A tryptophan sits in a loop of protein VAC14 homolog, beside helices lined with leucines, isoleucines and alanines. That surface is the site for the nanobody followed here. Nothing was measured in the lab: all structures and outcomes are computational, predicted by a model.

The target: MSDKDYSPLSSACVRALSDKLYDKRKAAALEIEKMVKDFAAVNNQEQISRLIRVLEEFAMSHNPHTRKGGLIGLAAVAIGLGTRVWHSLFC

The starting nanobody: QVKLQESGGGLVQPGGSLRLSCASSVPLSNFLIMGWYRQAPGKQRELVAGIISETFTAYADSVKGRFTISRDDAKNTVFLQMNSLTTEDTAVYYCNAQGLPNGALQDYWGQGTQVTVSS

Predicted starting complex, target first:
């Protein structure tokens, strides 16, 4: 658990994404959106795919805050790739 | 070259069901996000359903509980099961995929399949 590498997410981003406070989870999701736009700009599909796998793991978590973080993170990936209709997951 | 081909559209009575298919010329693992969009006459194209993995889906509020998106990686095919159809569902339905299968981020669109819900 403590040795788990969630790259490309930083440890700070992982903690914020799992926070009980929505505002912190939202801030982390906005950071993810920017990361995805940056990776897409240089055609780095490998890093985007790795990010999606990490966020899917979070979305399957038994912890409800981590689960919400995974879902808002996946919505942020979709928004970063230009998919607008996933915004309902930011509520 | 990536190609998406929709099928399964047609004329159906209100309350009926249709299953749309979108066949991909490449493995679905080449895509990051896939989905179905629709466009009714005089309206803008809107997302109906999207999928990131086999378990992470989103739906427009107007279709929740009636439509189900799924994928079959062995067949390189994405499906849209449409139940309890109403005249408001009449539209051209488009398959979409987003990814970097040729080393550049691209949106791929099918040609569309007409769905008409009428008595």
């Amino acid at each position: 658990m403590s040795d788990k590498d969630y790259s490309p997410l930083s440890s700070a981003c992982v903690r914020a994404l799992s926070d009980k406070l929505y505002d912190k989870r939202k801030a982390a999701a906005l950071e993810i959106e920017k990361m995805v736009k940056d990776f897409a700009a240089v055609n780095n599909q490998e890093q985007i795919s790795r990010l999606i796998r990490v966020l899917e793991e979070f979305a399957m978590s038994h912890n409800p805050h981590t689960r919400k973080g995974g879902l808002i993170g996946l919505a942020a990936v979709a928004i970063g790739l230009g998919t607008r209709v996933w915004h309902s997951l930011f509520c | 070259q990536v190609k998406l081909q929709e099928s399964g559209g047609g004329l159906v009575q209100p309350g009926g069901s249709l299953r749309l298919s979108c066949a991909s010329s490449v493995p679905l693992s080449n895509f990051l996000i896939m989905g179905w969009y629709r466009q009714a006459p005089g309206k803008q194209r809107e997302l109906v359903a999207g999928i990131i993995s086999e378990t992470f889906t989103a739906y427009a509020d107007s279709v929740k509980g009636r439509f189900t998106i799924s994928r079959d990686d062995a067949k390189n095919t994405v499906f849209l099961q449409m139940n309890s159809l109403t005249t408001e569902d009449t539209a051209v339905y488009y398959c979409n995929a987003q990814g970097l299968p040729n080393g550049a981020l691209q949106d791929y669109w099918g040609q569309g399949t007409q769905v008409t819900v009428s008595s």

Numbering runs sequentially along each chain, with no antibody scheme. At the start, the nanobody's Ile33, Leu47 and Ile52 touch that tryptophan, the target's Trp86, while CDR3 reaches the target's Asn43, Gln45 and Leu81. All mutations are in the nanobody, and each mutant is compared with its parent, the best design so far.

Is Ser53Thr + Gln98Arg expected to strengthen or weaken binding? To strengthen it, so this mutant becomes the parent. In CDR3, Gln98 hydrogen-bonds to the target's Thr83 and the backbone of Leu81. The longer arginine keeps the Leu81 bond, reaches the Gly82 backbone and rests against Thr83. In CDR2, Thr53 gives up serine's hydrogen bond to the target's Glu56. Arginine suits exposed backbone carbonyls, though this pair alone cannot assign credit.

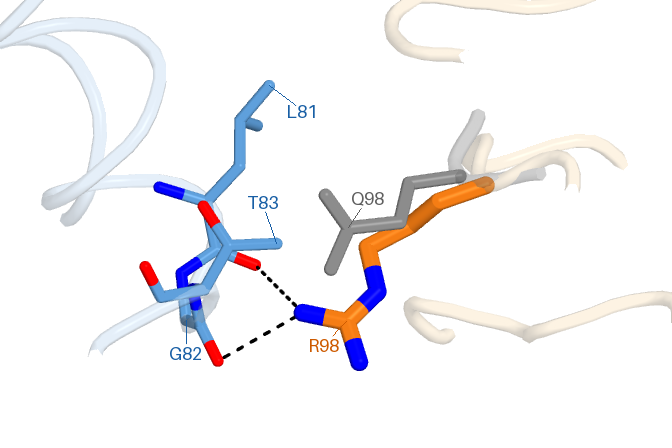
Gln98Arg beside the target's Leu81, Gly82 and Thr83, with the old side chain gray, the new one orange and target residues blue. Each close-up shows one of several predicted models, with close polar atoms joined by dashes; a bond that most other predictions lack is treated as absent in the text.

Does Leu100Phe + Pro101Asn reduce predicted binding? Yes, sharply. In the parent's CDR3, Leu100 lies against the target's Gln45 and bonds to it through the backbone, while Pro101 only grazes it. The mutant cannot be placed reliably. Losing proline may loosen the loop, but the two mutations are not separated here.

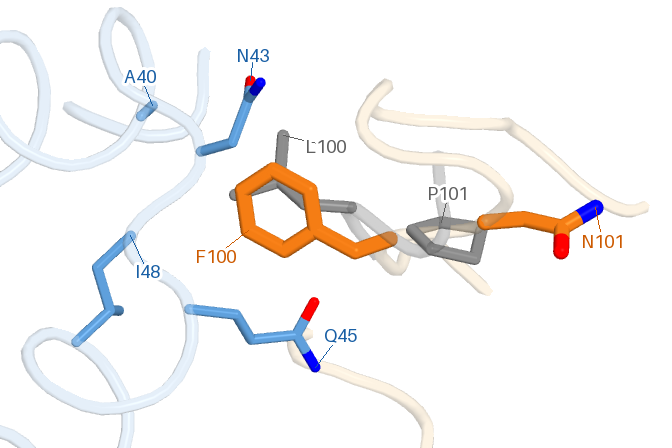
Leu100Phe + Pro101Asn laid onto the parent's pose, near the target's Asn43, Gln45 and Ile48.

What is the modelled effect of Arg98Gln? Unfavourable: binding suffers. With Thr53 still in place, glutamine loses the bonds to the target's Leu81 and Gly82 backbone and hardly reaches Thr83. This isolates the arginine and suggests that its reach and hydrogen-bond donors matter.

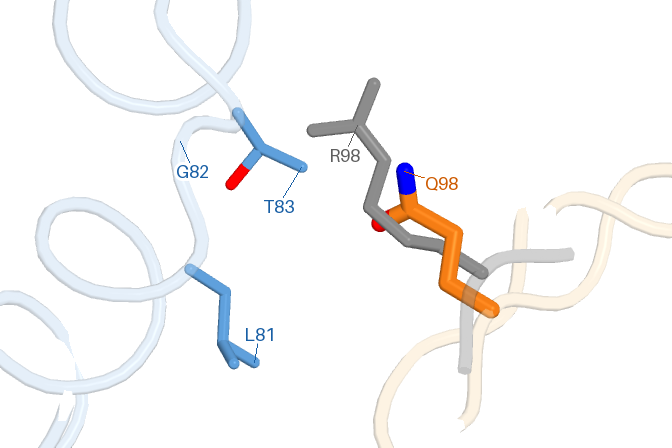
Arg98Gln beside the target's Leu81, Gly82 and Thr83.

Does Ile33Val raise predicted binding? It doesn't; it lowers it. Ile33, in CDR1, nestles against the target's Ala78, Leu81 and Trp86, and with valine the model finds no convincing complex. Even one carbon less may leave this greasy patch underfilled.

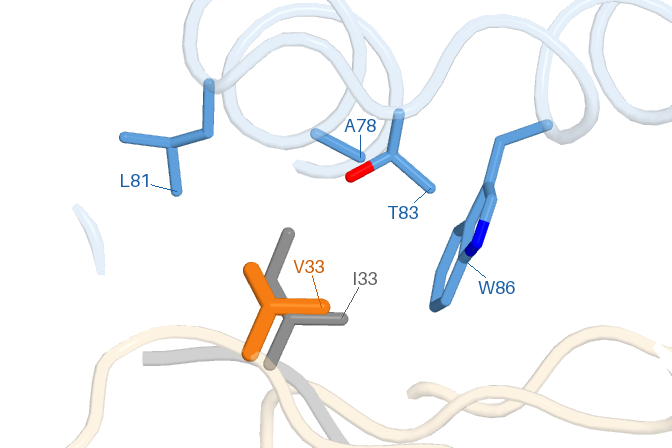
Ile33Val among the target's Ala78, Leu81, Thr83 and Trp86.

Does the model favour or disfavour Gly50Phe + Ile52Leu? It favours the pair strongly, and both are carried forward. Gly50, in CDR2, only brushes the target's Trp86, whereas phenylalanine spreads across Ala78, Thr83, Val85, Trp86 and Leu89. Leu52 keeps touching the target's own Ile52 and trades Ala78 for Leu74 and Val77. The nanobody's Thr53 and Asp61 gain hydrogen bonds to the target's Glu56 and Ser88, respectively. Filling a hydrophobic gap is a plausible cause, although the mutations arrive together.

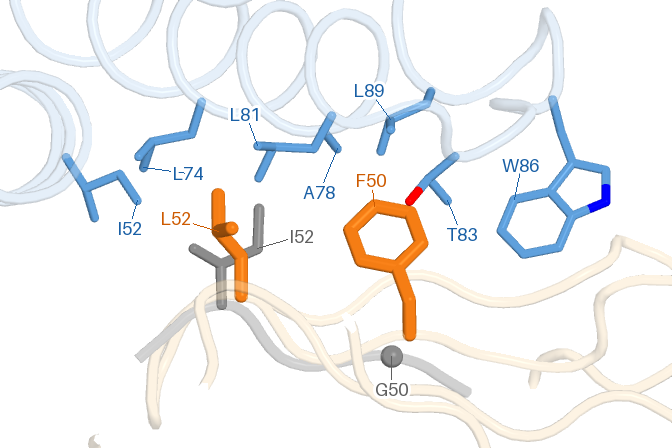
Gly50Phe + Ile52Leu amid the target's Ile52, Leu74, Ala78, Trp86 and Leu89.

Up, down or flat: predicted binding after Phe50Ile + Gly99Leu? Far down. Isoleucine keeps only the target's Thr83 from the ring's broad footprint, and Leu99 in CDR3, like the glycine, merely skims the target's Gln45. The lost ring is the visible suspect, but a side chain at 99 could also strain the loop.

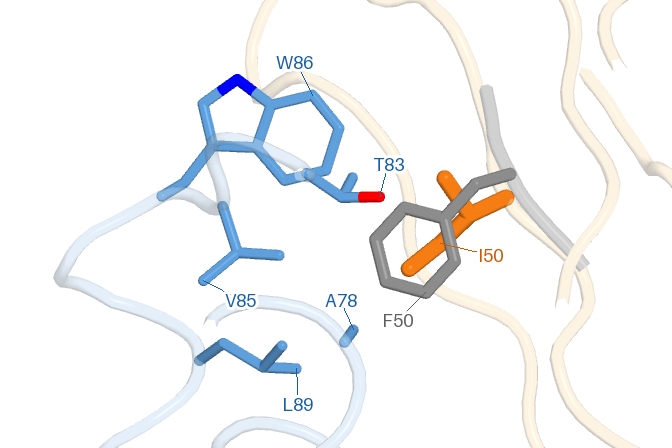
Phe50Ile beside the target's Ala78, Thr83, Val85, Trp86 and Leu89.

Should we expect Leu52Met + Gly99Ser to enhance or reduce affinity? To reduce it greatly. Methionine swaps the target's Leu74 for Ala78, and Ser99 adds nothing at the target's Gln45. The nanobody's Asp61 and Leu100 also let go of the target's Ser88 and Asn43. These modest shifts do not readily explain so large a drop.

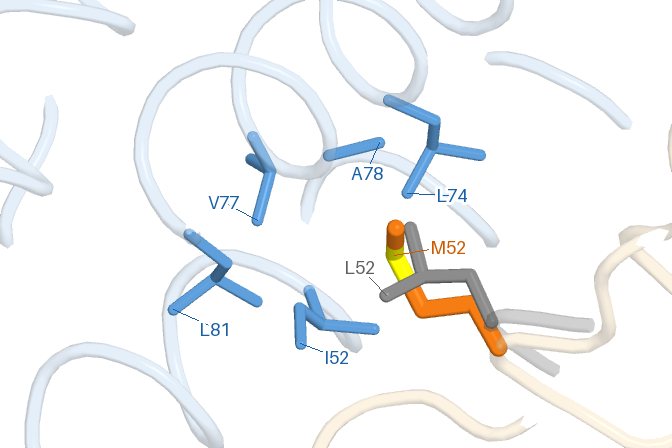
Leu52Met among the target's Ile52, Leu74, Val77 and Ala78.

Does Phe56Met weaken binding in the model? Yes, severely. Phe56, in CDR2, covers the target's Leu71, Leu74 and Ala75, and the mutant has no dependable docking position. Methionine is hydrophobic too, so this helix face probably prefers the breadth and rigidity of a ring.

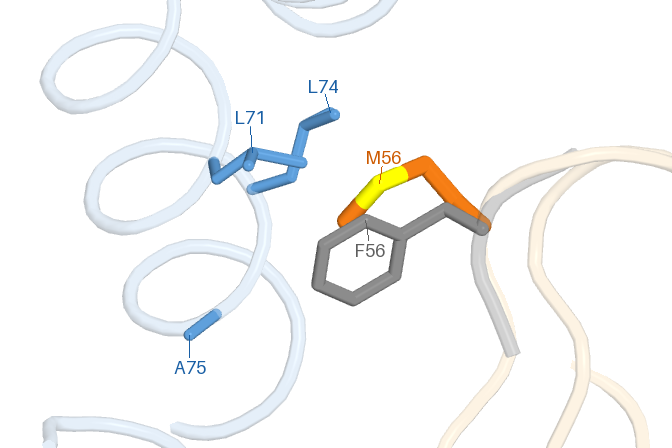
Phe56Met laid onto the parent's pose, by the target's Leu71, Leu74 and Ala75.

How does Ile33Gly + Phe50Gly affect computed binding? Very unfavourably. Ile33 had been touching the target's Ala78, Leu81 and Thr83, and Phe50 the neighbouring surface around Trp86. Removing both side chains presumably hollows out the middle of the interface, and no trustworthy pose emerges.

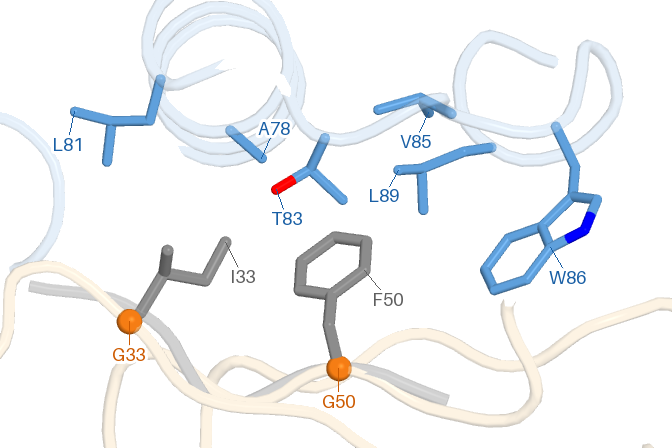
Ile33Gly + Phe50Gly laid onto the parent's pose, by the target's Ala78, Leu81, Thr83 and Trp86.

Is Arg98Gln predicted to raise binding in this newer parent? It isn't; binding falls. Here arginine hydrogen-bonds to the target's Thr83 and the backbone of Leu81 and Gly82, while glutamine holds on only to Leu81. The preference for the longer donor thus survives the changes in CDR2.

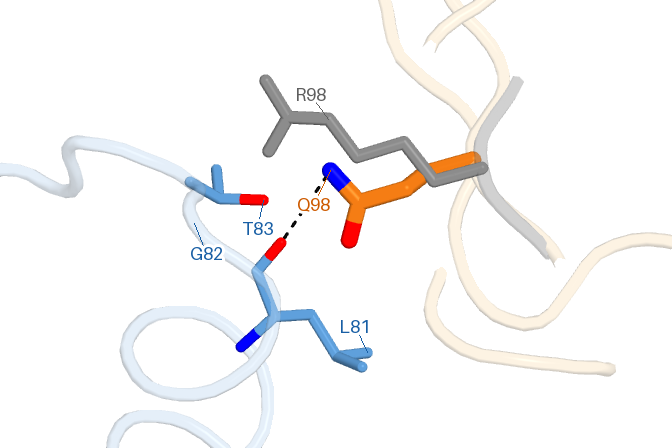
Arg98Gln next to the target's Leu81, Gly82 and Thr83.

Does Leu52Met + Arg98Phe help or hurt modelled binding? It hurts. Methionine retains leucine's contacts this time and adds the target's Ala78. Phe98 leans on the target's Leu81 but cannot make arginine's hydrogen bonds, and the nanobody's Ile33 slips off Ala78 and Leu81. The missing bonds are a likely cost, though methionine's share is unknown.

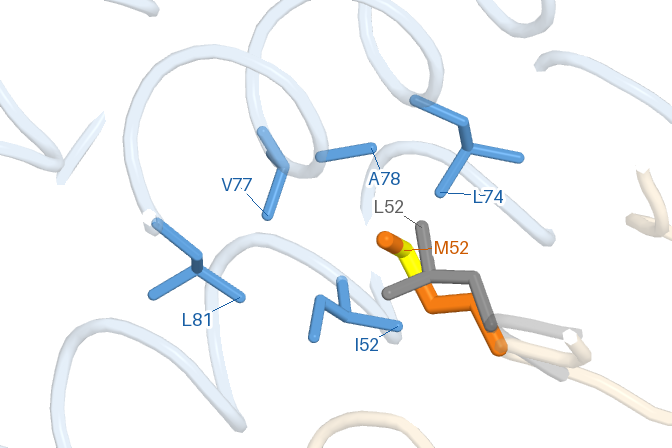
Leu52Met beside the target's Ile52, Leu74, Val77 and Ala78.

Which way does predicted binding move after Leu52Val + Leu105Tyr? Steeply down, and the nanobody docks differently. Val52 leaves the target's Ile52, Leu74 and Val77 for Leu81. In CDR3, Leu105 had touched that same Leu81, but tyrosine hydrogen-bonds to the target's Glu56 and lies against Ala59, Met60, Leu71, Leu74 and Trp86. A well-connected residue need not mean a better interface when the whole pose has moved.

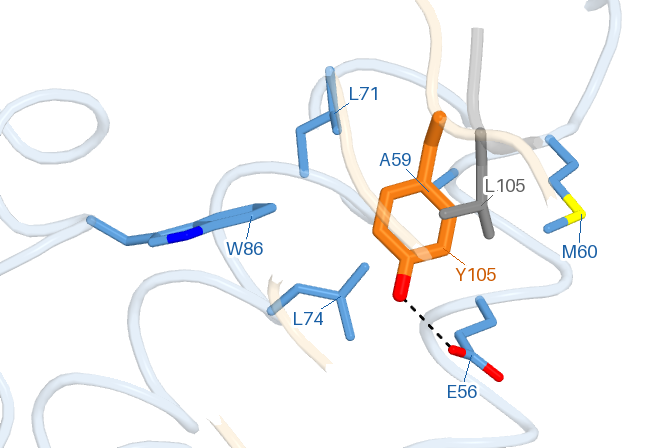
Leu105Tyr near the target's Glu56, Met60, Leu71, Leu74 and Trp86, with the parent laid onto the new pose.

Is Leu32Tyr + Leu100Gly expected to enhance or reduce affinity? To reduce it a great deal, with no credible pose left. Leu32, in CDR1, fits against the target's Gln45, Ile48 and Leu81, and Leu100 against Asn43 and Gln45. Tyrosine may crowd this corner, glycine may empty it, or both.

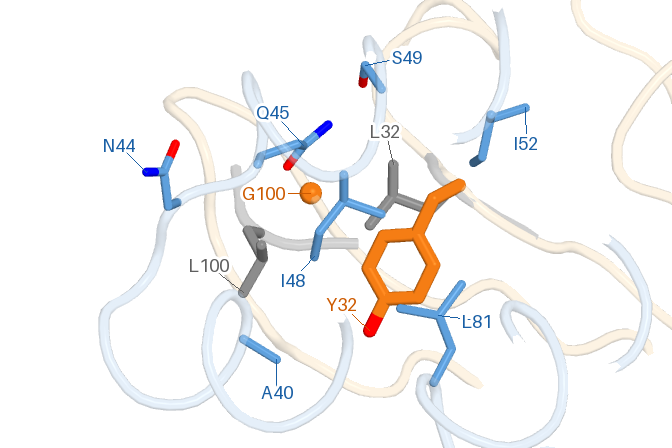
Leu32Tyr + Leu100Gly laid onto the parent's pose, near the target's Gln45, Ile48 and Leu81.

Does Phe50Val lower predicted binding? Yes, by a lot. Valine scarcely reaches the target's Thr83 and abandons Ala78, Val85, Trp86 and Leu89, while the nanobody's Asp61 loses its bond to the target's Ser88. This lone mutation isolates position 50, where a short, branched side chain apparently cannot stand in for the ring.

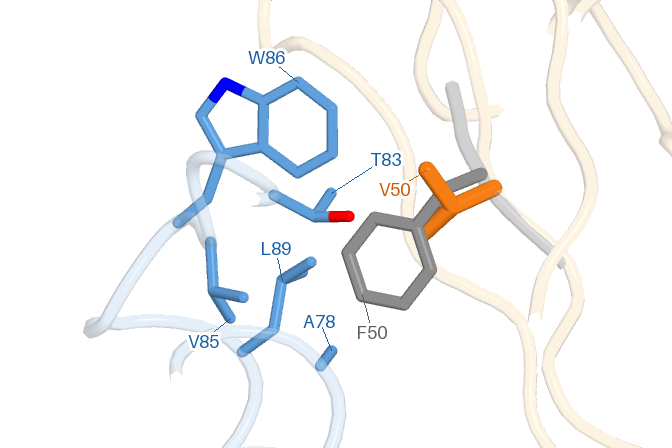
Phe50Val beside the target's Ala78, Thr83, Val85, Trp86 and Leu89.

What is the computed effect of Leu100Phe alone? Favourable: binding improves, and this mutant becomes the parent. The ring keeps the target's Asn43 and Gln45 and extends to Ile48, which seems to outweigh the lost backbone bond to Gln45. The earlier drop with Leu100Phe + Pro101Asn may therefore reflect the asparagine, although that parent also differed in CDR2.

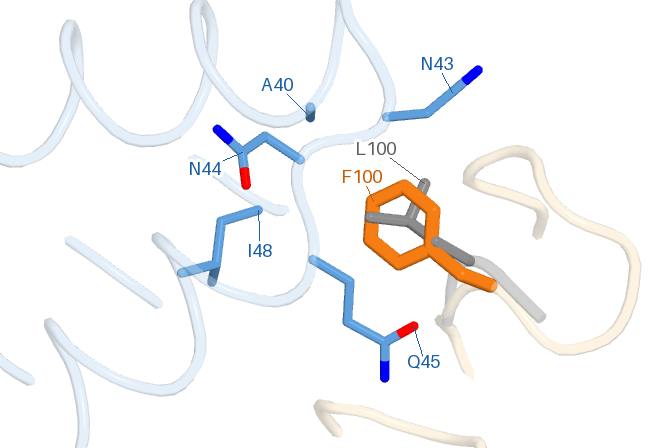
Leu100Phe beside the target's Asn43, Gln45 and Ile48.

Does Phe56Val raise binding in the model? It doesn't; it lowers it. Valine keeps the target's Leu74 and meets Glu56 but loses Leu71 and Ala75, and the nanobody's Leu52 comes away from the target's Val77. Like methionine, it seems a poor substitute for a broad ring.

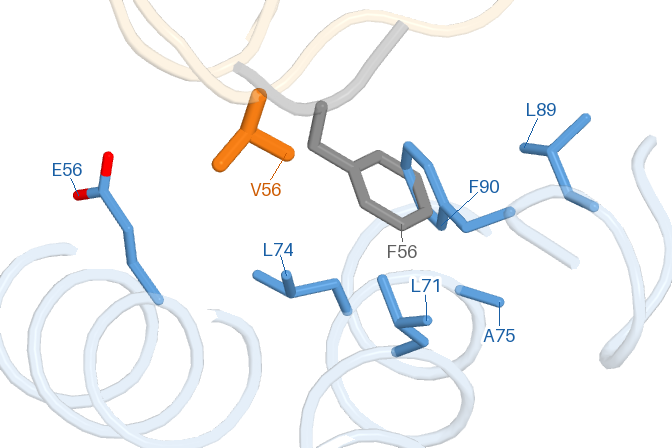
Phe56Val near the target's Glu56, Leu71, Leu74 and Ala75.

Does the prediction favour or disfavour Ala58Ile + Phe100Leu? It disfavours the pair heavily, and the pose becomes uncertain. Ala58, in CDR2, sits just at the edge of the target's Trp86 and Leu89, where isoleucine may not fit. Leucine at 100 removes the ring that reached the target's Ile48, but earlier parents dock with that leucine, so suspicion leans toward Ile58.

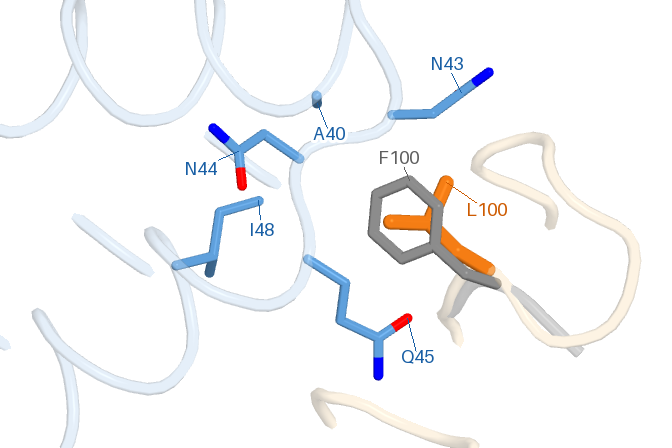
Phe100Leu by the target's Asn43, Gln45 and Ile48.

Up, down or flat: modelled binding after Phe50Gly + Gly99Ser? Far down, with no reliable placement. The ring covering the target's Ala78, Val85, Trp86 and Leu89 is gone. Gly99 has no lasting contact with the target, so any harm from serine may act through the shape of CDR3.

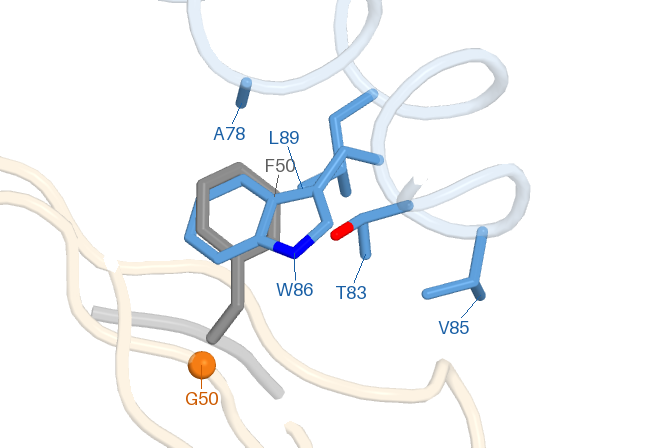
Phe50Gly beside the target's Ala78, Val85, Trp86 and Leu89.

Is Phe50Gly + Phe100Leu expected to strengthen or weaken binding? To weaken it. Gly50 only brushes the target's Trp86, and Leu100 loses the target's Ile48 while regaining the backbone bond to Gln45. The nanobody's Ile33 and Leu47 pick up the target's Trp86 and Val85, respectively. That partial refilling may be why the loss is milder than with Phe50Val, though the parents differ.

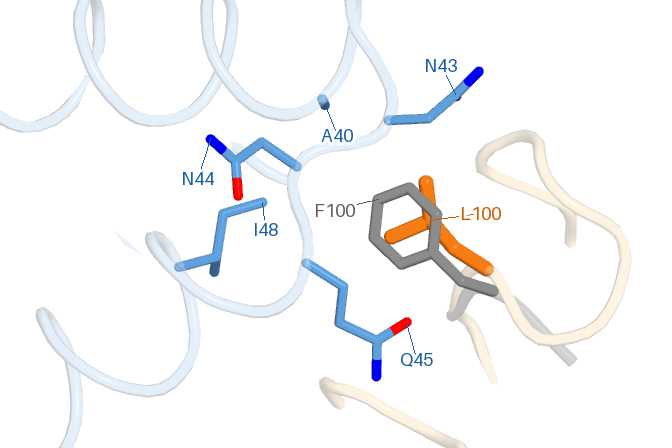
Phe100Leu next to the target's Asn43, Gln45 and Ile48.

The best design overall carries Gly50Phe + Ile52Leu + Ser53Thr + Gln98Arg + Leu100Phe. It is predicted to bind far better than the starting nanobody, with a confidently modelled interface.

Its sequence: QVKLQESGGGLVQPGGSLRLSCASSVPLSNFLIMGWYRQAPGKQRELVAFILTETFTAYADSVKGRFTISRDDAKNTVFLQMNSLTTEDTAVYYCNARGFPNGALQDYWGQGTQVTVSS

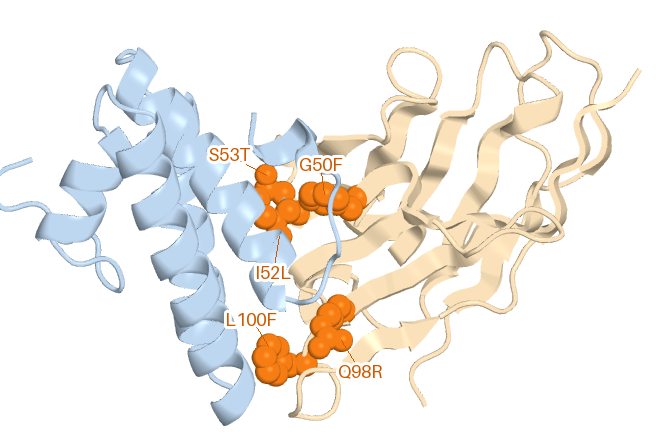
The final complex, with the target pale blue, the nanobody pale orange and the side chains that differ from the start as orange spheres.

The predictions favour a hydrophobic interface built on three phenylalanines in the nanobody: Phe50 against the target's Ala78, Val85, Trp86 and Leu89; Phe56 across Leu71, Leu74 and Ala75; and Phe100 by Asn43, Gln45 and Ile48. Between them, the nanobody's Ile33 covers the target's Ala78 and Leu81. Leucines at 32, 52 and 105 complete the packing, though these were changed only alongside other mutations.

At the polar edge, the model prefers arginine at 98, donating to the target's backbone around Leu81, over glutamine. The nanobody's Thr53 bonds to the target's Glu56, but its own contribution was never isolated.

The predictions argue against shrinking position 33 or giving up any of the three rings. They also suggest caution with the nanobody's Ala58, Gly99 and Pro101: these hardly touch the target, yet every paired mutant that replaced one fared much worse.